A histidine on one helix of ribonuclease M5 sits amid the site considered here, with charged residues further along that helix and a strand nearby. The binder was a 120-residue nanobody, numbered sequentially rather than by an antibody scheme. All structures and binding outcomes were predicted, not measured.

Target: MTKIKEVIVVEGRDDTARLHQVLGAVDTIETHGSAIDANTLALIKKAQSQRGVIVLTDPDFNGDRIRRIIVQQVPGVKQAFLRRQDAVPPHHHGSLGLEHASAAVIQQALQAVWTPQKATTTRLLTQSELVELGLSGHPQARQLREQIGDLLHIGYANAKQLPQRLQMFGISLAQVQAAVAQARKGKHGS

Starting nanobody: QVQLQESGGGLVQPGGSLRLSCAASGFGFSDEYMYWVRQAPEKGLEWVSTISPDGGKIYYKDSVKGRFTVSRDNAKNTLYLQMNSLKPEDAAQYYCATAVKRDGFSYYYRGQGTQVTVSS

Structure prediction before any mutation:
Amino acid sequence: MTKIKEVIVVEGRDDTARLHQVLGAVDTIETHGSAIDANTLALIKKAQSQRGVIVLTDPDFNGDRIRRIIVQQVPGVKQAFLRRQDAVPPHHHGSLGLEHASAAVIQQALQAVWTPQKATTTRLLTQSELVELGLSGHPQARQLREQIGDLLHIGYANAKQLPQRLQMFGISLAQVQAAVAQARKGKHGS
Amino acid sequence: QVQLQESGGGLVQPGGSLRLSCAASGFGFSDEYMYWVRQAPEKGLEWVSTISPDGGKIYYKDSVKGRFTVSRDNAKNTLYLQMNSLKPEDAAQYYCATAVKRDGFSYYYRGQGTQVTVSS
């Protein structure tokens, strides 16, 4: 099964559920309603730099507002669009939403913009691997995680969060090893 | 650590029934949407059913409506798929799947699957 390379920004969990129903293996960032906080925007920027981002929001005022904020602040994001008529809830019960759009509509909206990705080469690093790299279980592990977070453009993650964040951004063990080596040279070199 | 373990697959004759189970751990099962997907030989992964966290929203692929029933027991962290009136085209490896929100991202997970074979 081909996984979509890009991370898809949606408004909430029902949208994510619909995308999994239509597309299967996709990763998303949820904006949690009408506002985007600074943390969410920072994650979208990092996702754009590492994997690319597709914005796919509800075809309503809040969705359009969210889209405009993201496009203005995150250069190069791709945009997929739904028409209002394609997002109408059953029997007009509830709000417009991506969660109501047909599979064909969602696929058509994405086909012009997505990048098919081969079966994943990015596996989840184990906690043992983090320990071996000095990223967990050491007095300076937090500092090293901060440094590689900056070097890899993924921000800070604690030891529990780091493996999934690395996988989300498509960062391999080899890339982590290189970042750790770079962080240690910078600490001792001048 | 998210774990999903499917069971209940097997060999059944056309028109027969099977009940699949998916034991989940390592995440807040009652907080998350659950999915059934399947893969037949030389075919891509195919969505079968979706169930919301509280069981209030349930969706099926058209070809299985009326024959398959998805349910969940949030006290036991278990997802079920009751498959009745099975057809040869239902033969596939069946997987349960979920997306777990961690650190602002929604991560997709899929189990190892259980084989359903339909033959005369």

## K101T/Y108T

In the binder's CDR3, K101 hydrogen-bonded to target H32, while Y108 lay against target H20, G24 and A25. After both became threonine, the binder was predicted to bind far more loosely. No reliable pose emerged, but threonine was probably too short to cover the tyrosine's patch.

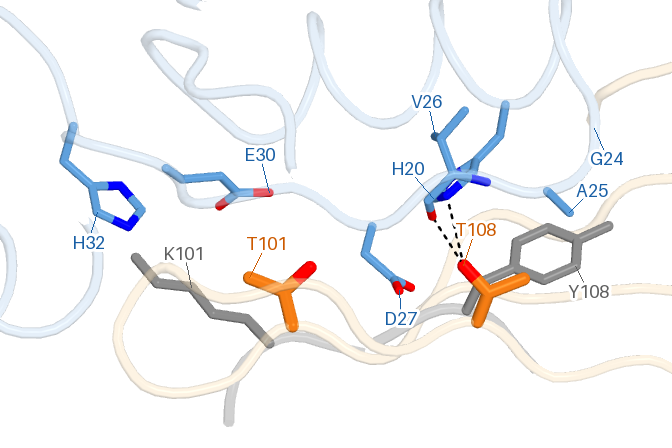
Y108T/K101T, with old side chains gray, new ones orange, and target residues including H20, A25 and H32 blue. Each close-up shows one of several predicted models, with close polar atoms joined by dashes; the description keeps to bonds found in a majority of the models.

## K101D/F105V

This mutant reversed the charge of K101 and shrank F105, which rested on target I29 and L43. Relative to the start, predicted binding deteriorated. The binder could not be placed with confidence, so lost hydrophobic contact, or repulsion from nearby target E30, remained only guesses.

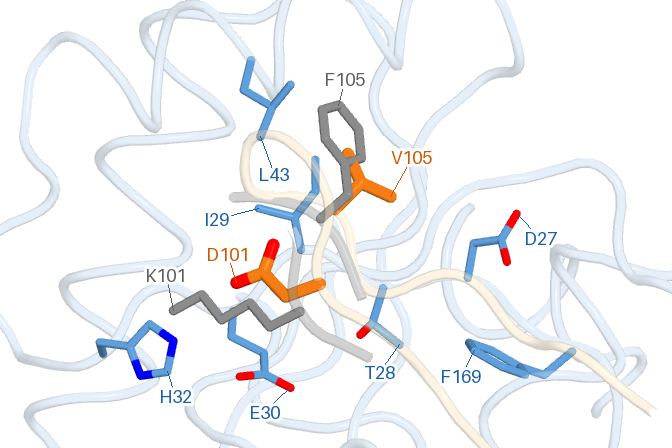
F105V/K101D near target I29, E30, H32 and L43.

## Y33K/Y35M

In CDR1, Y33 leaned on target R13 and A17 and hydrogen-bonded to D14, while Y35 met target H20. Taken together, the swaps appeared to disfavor modelled binding strongly. The pose was uncertain, though losing both rings plausibly removed much of the support against the helix.

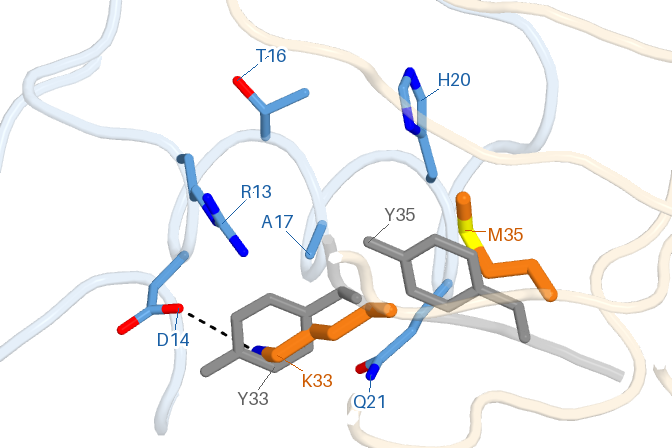
Y33K/Y35M near target R13, D14, A17 and H20.

## F105I/S106N

F105 covered target I29 and L43, and S106 sat against target T28, pairing with it backbone to backbone. This mutant far outperformed the start in prediction and became the best design so far, so both swaps were carried forward.

I105 kept the same hydrophobic partners. N106 preserved the backbone pairing and added hydrogen bonds to target T28 and E30. An amide reaches further than a serine hydroxyl, which could explain the gain, although the two swaps were not separated.

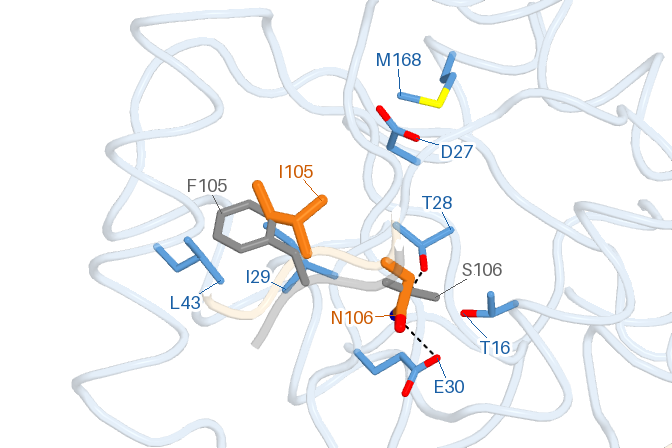
S106N/F105I near target T28, I29, E30 and L43.

## D103M/Y108E

Binder D103 only grazed target L43, whereas Y108 covered its patch and now also made a backbone hydrogen bond to target D27. The mutant was predicted to engage the target far less strongly than the best design so far. It had no dependable pose. A carboxylate near target D27 would probably be a poor substitute for a ring.

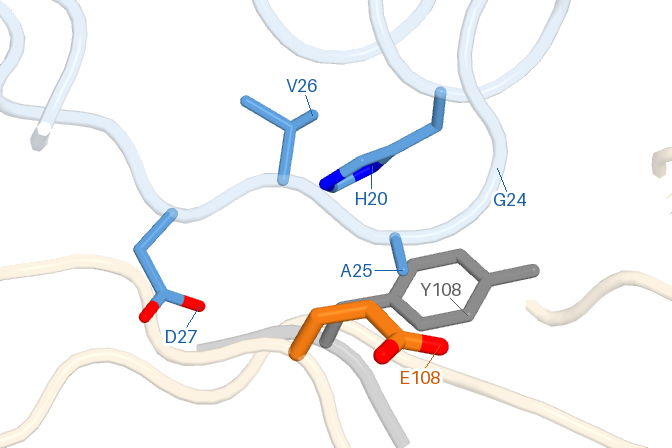
Y108E near target H20, G24, A25 and D27.

## Y107I/Y108L

Binder Y107 rested on target D27, next to Y108 on the H20 patch. After both became aliphatic, the binder was expected to bind much more loosely. I107 scarcely reached D27, and L108 kept target H20 and A25 but lost G24 and the backbone bond. Hydrophobicity alone seemed not to replace the flat rings.

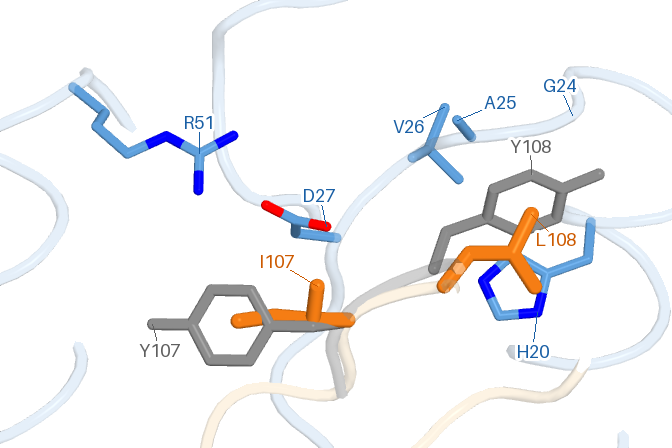
Y108L/Y107I near target H20, G24, A25 and D27.

## V100I/N106S

Binder V100 had no consistent target contact, while N106 bonded to target T28 and E30. Against the best design so far, computed binding deteriorated sharply.

I100 also found no steady partner, and S106 kept the backbone pairing without the amide's bonds. At target H20, binder Y35 lost a hydrogen bond and A99 gained contact. This pointed to the asparagine's value, though I100 might have disturbed the loop from within.

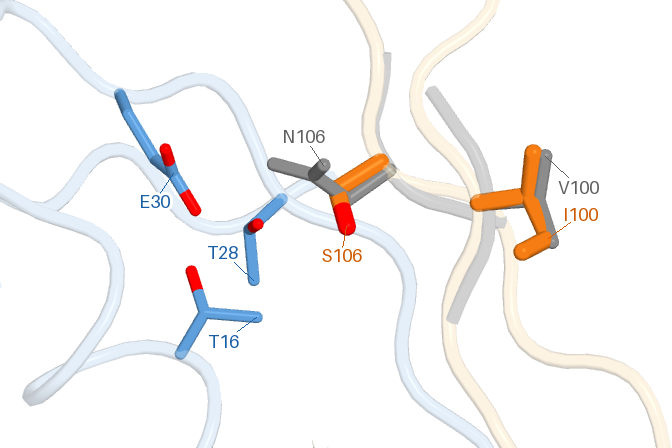
N106S/V100I with target T16, T28 and E30.

## Y33W/Y35E

Y33 contacted target R13, D14 and A17, and Y35 lay against target A17 and H20, hydrogen-bonding to the latter. Together, these swaps appeared highly unfavorable to predicted binding. No convincing complex formed in the model. Either the bulkier indole or a charge in place of a packing ring could have been responsible.

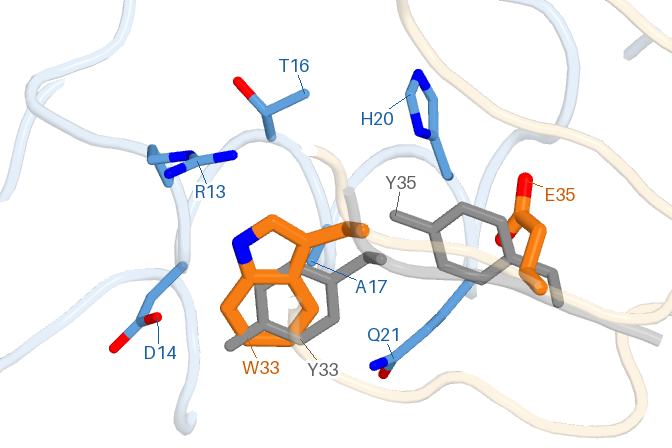
Y33W/Y35E near target R13, D14, A17 and H20.

## Y35E/N106S

These swaps altered Y35, on target A17 and H20, and N106, on target T28 and E30. The mutant greatly underperformed the best design so far in prediction. Its placement was unresolved, perhaps because the helix and strand contacts were weakened at once.

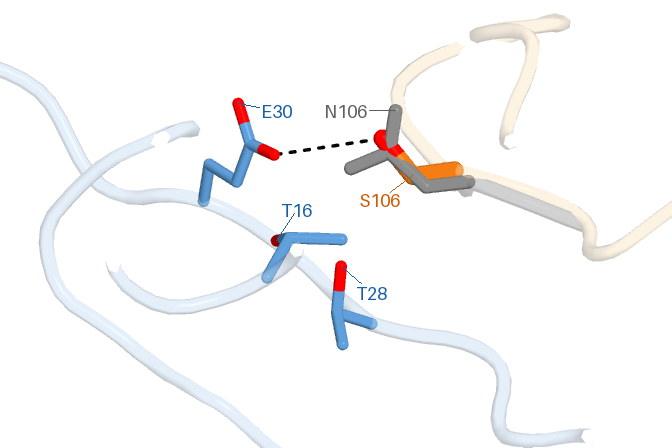
N106S near target T16, T28 and E30.

## Y107N/Y108N

The binder tyrosines lying over target D27 and the H20 patch both became asparagine. This mutant was modelled as engaging the target much less strongly. There was no trustworthy pose to inspect, but small polar amides would presumably bury much less surface.

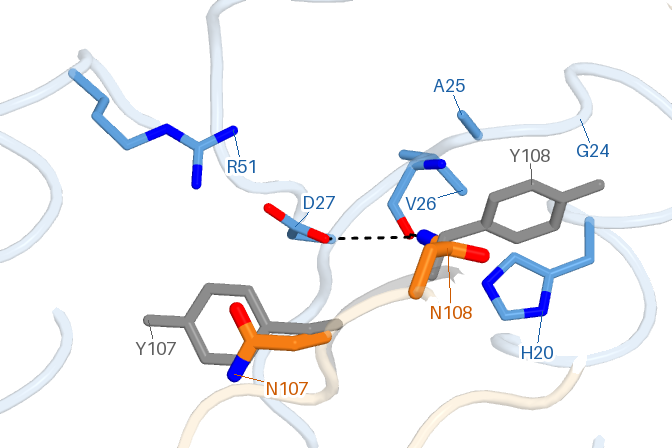
Y108N/Y107N near target H20, A25 and D27.

## N106L/Y108S

N106 bonded to target T28 and E30, and Y108 spanned target H20, G24 and A25. After these swaps, the binder was predicted to hold far more loosely.

L106 kept the backbone pairing and pressed against target T16 and E30 without the amide's bonds. S108 added a hydrogen bond to target D27 but left H20 and G24. Binder A99 again gained contact with H20 as Y35 lost its bond. The new contacts apparently could not repay the losses.

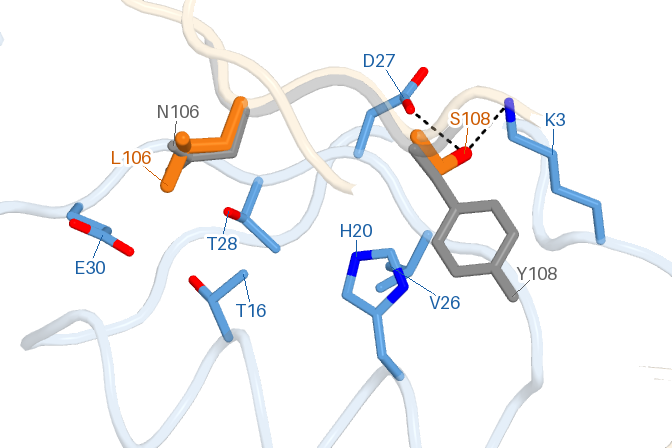
Y108S/N106L near target T16, H20, D27, T28 and E30.

## Y35M/K57N

Y35 met target A17 and H20, while K57 in CDR2 formed a salt bridge with target D14. Relative to the best design so far, predicted binding fell steeply. M35 touched only H20, without a hydrogen bond, and N57 had no lasting partner. Either loss could have loosened the hold on the helix.

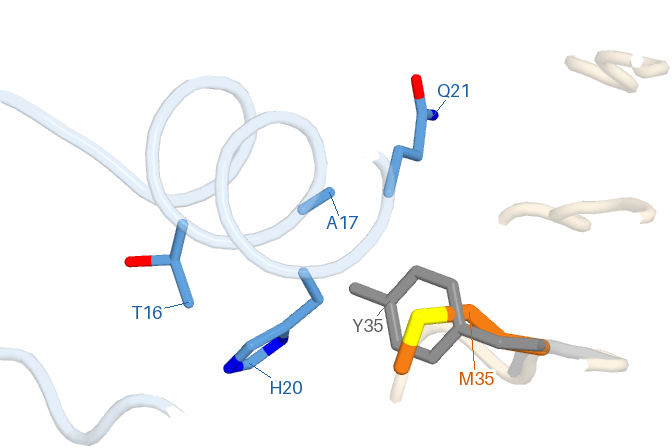
Y35M near target A17 and H20.

## K101Y/Y108M

K101 by now only brushed target H32, while Y108 occupied the H20 patch. As a pair, the swaps appeared to weigh heavily against computed binding. No reliable geometry explained this, though flexible methionine may have been a poor stand-in for a rigid ring.

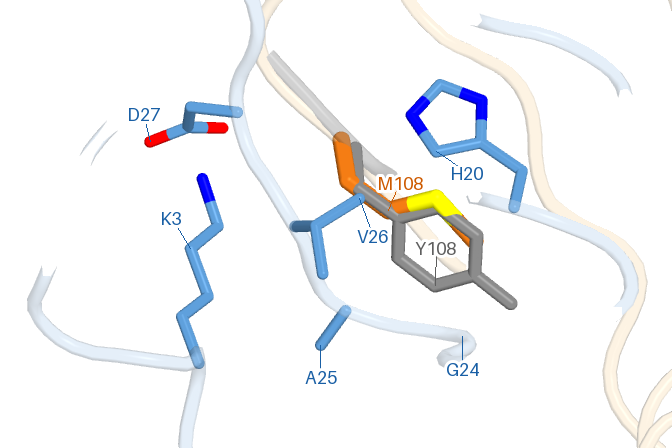
Y108M near target H20, G24, A25 and D27.

## N106S/Y108F

This mutant removed the amide bonded to target T28 and E30, and the hydroxyl from the ring on target H20. It was predicted to fall far short of the best design so far.

F108 kept the tyrosine's contacts, but S106 retained only the backbone pairing. Binder Y35 lost its bond to H20, A99 gained contact there, and K101 gained a salt bridge to target E30. The missing amide seemed the likelier cause, although a role for the hydroxyl was not excluded.

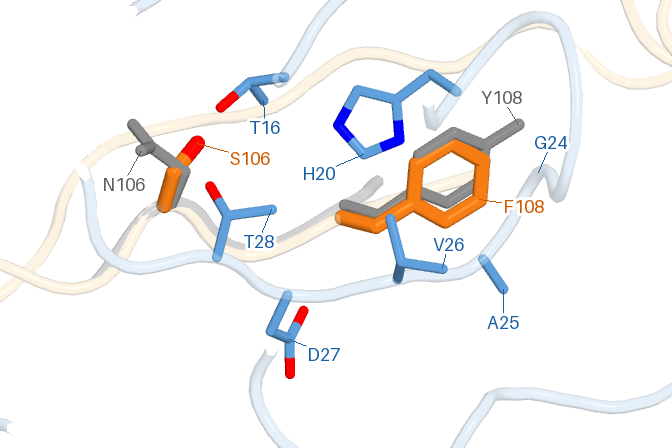
Y108F/N106S near target H20, A25, D27 and T28.

## P53D/A99S

Binder P53 lightly touched target R13, and A99 just reached target H20. The mutant was predicted to engage the target more strongly than the best design so far, and both swaps were kept.

D53 formed a salt bridge with R13. S99 sat against H20 and hydrogen-bonded to it, while binder Y35 gave up its own bond there. Each swap turned a marginal contact into a complementary polar one, so either or both may have helped.

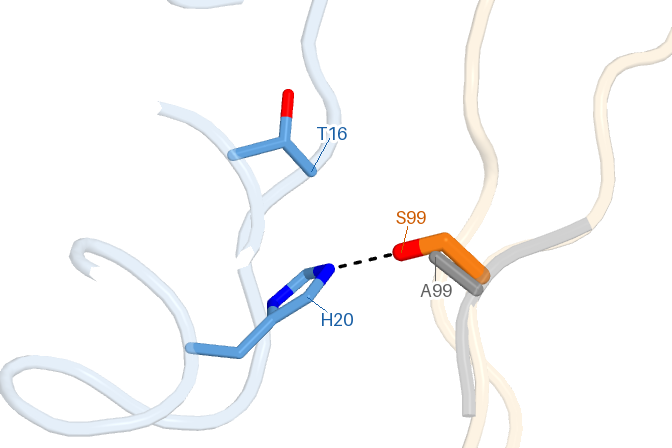
A99S near target T16 and H20.

## What the target wants

The best design overall carried P53D/A99S/F105I/S106N. It had a confidently modelled interface and was predicted to bind far better than the start.

Final nanobody: QVQLQESGGGLVQPGGSLRLSCAASGFGFSDEYMYWVRQAPEKGLEWVSTISDDGGKIYYKDSVKGRFTVSRDNAKNTLYLQMNSLKPEDAAQYYCATSVKRDGINYYYRGQGTQVTVSS

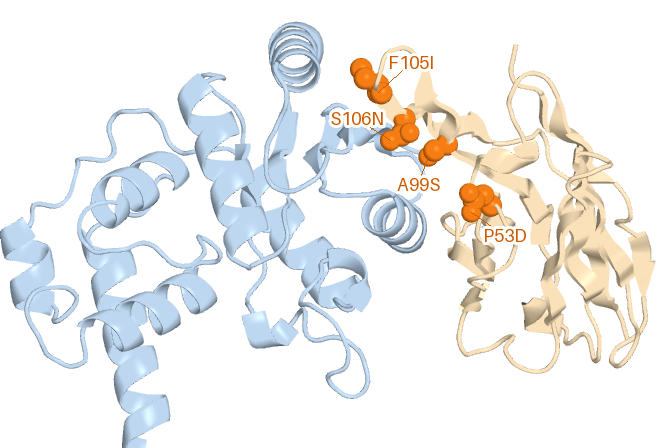
The whole final complex, with the target pale blue, the binder pale orange, and side chains differing from the start as orange spheres.

The predictions favor a binder that holds both helix and strand. Along the helix, they favor binder tyrosines at 33 and 35, an acid at 53 facing target R13, and lysine at 57 facing target D14. Around target H20, they favor a small hydrogen-bonding side chain at binder 99 and tyrosine at 108. On the strand, they favor a hydrophobic residue such as isoleucine at 105, and asparagine at 106 to reach target T28 and E30.

They argue against trading the interface tyrosines for small, aliphatic or charged residues, and against giving up the amide at 106. Because the swaps always came in pairs, each preference at a single position remains an inference.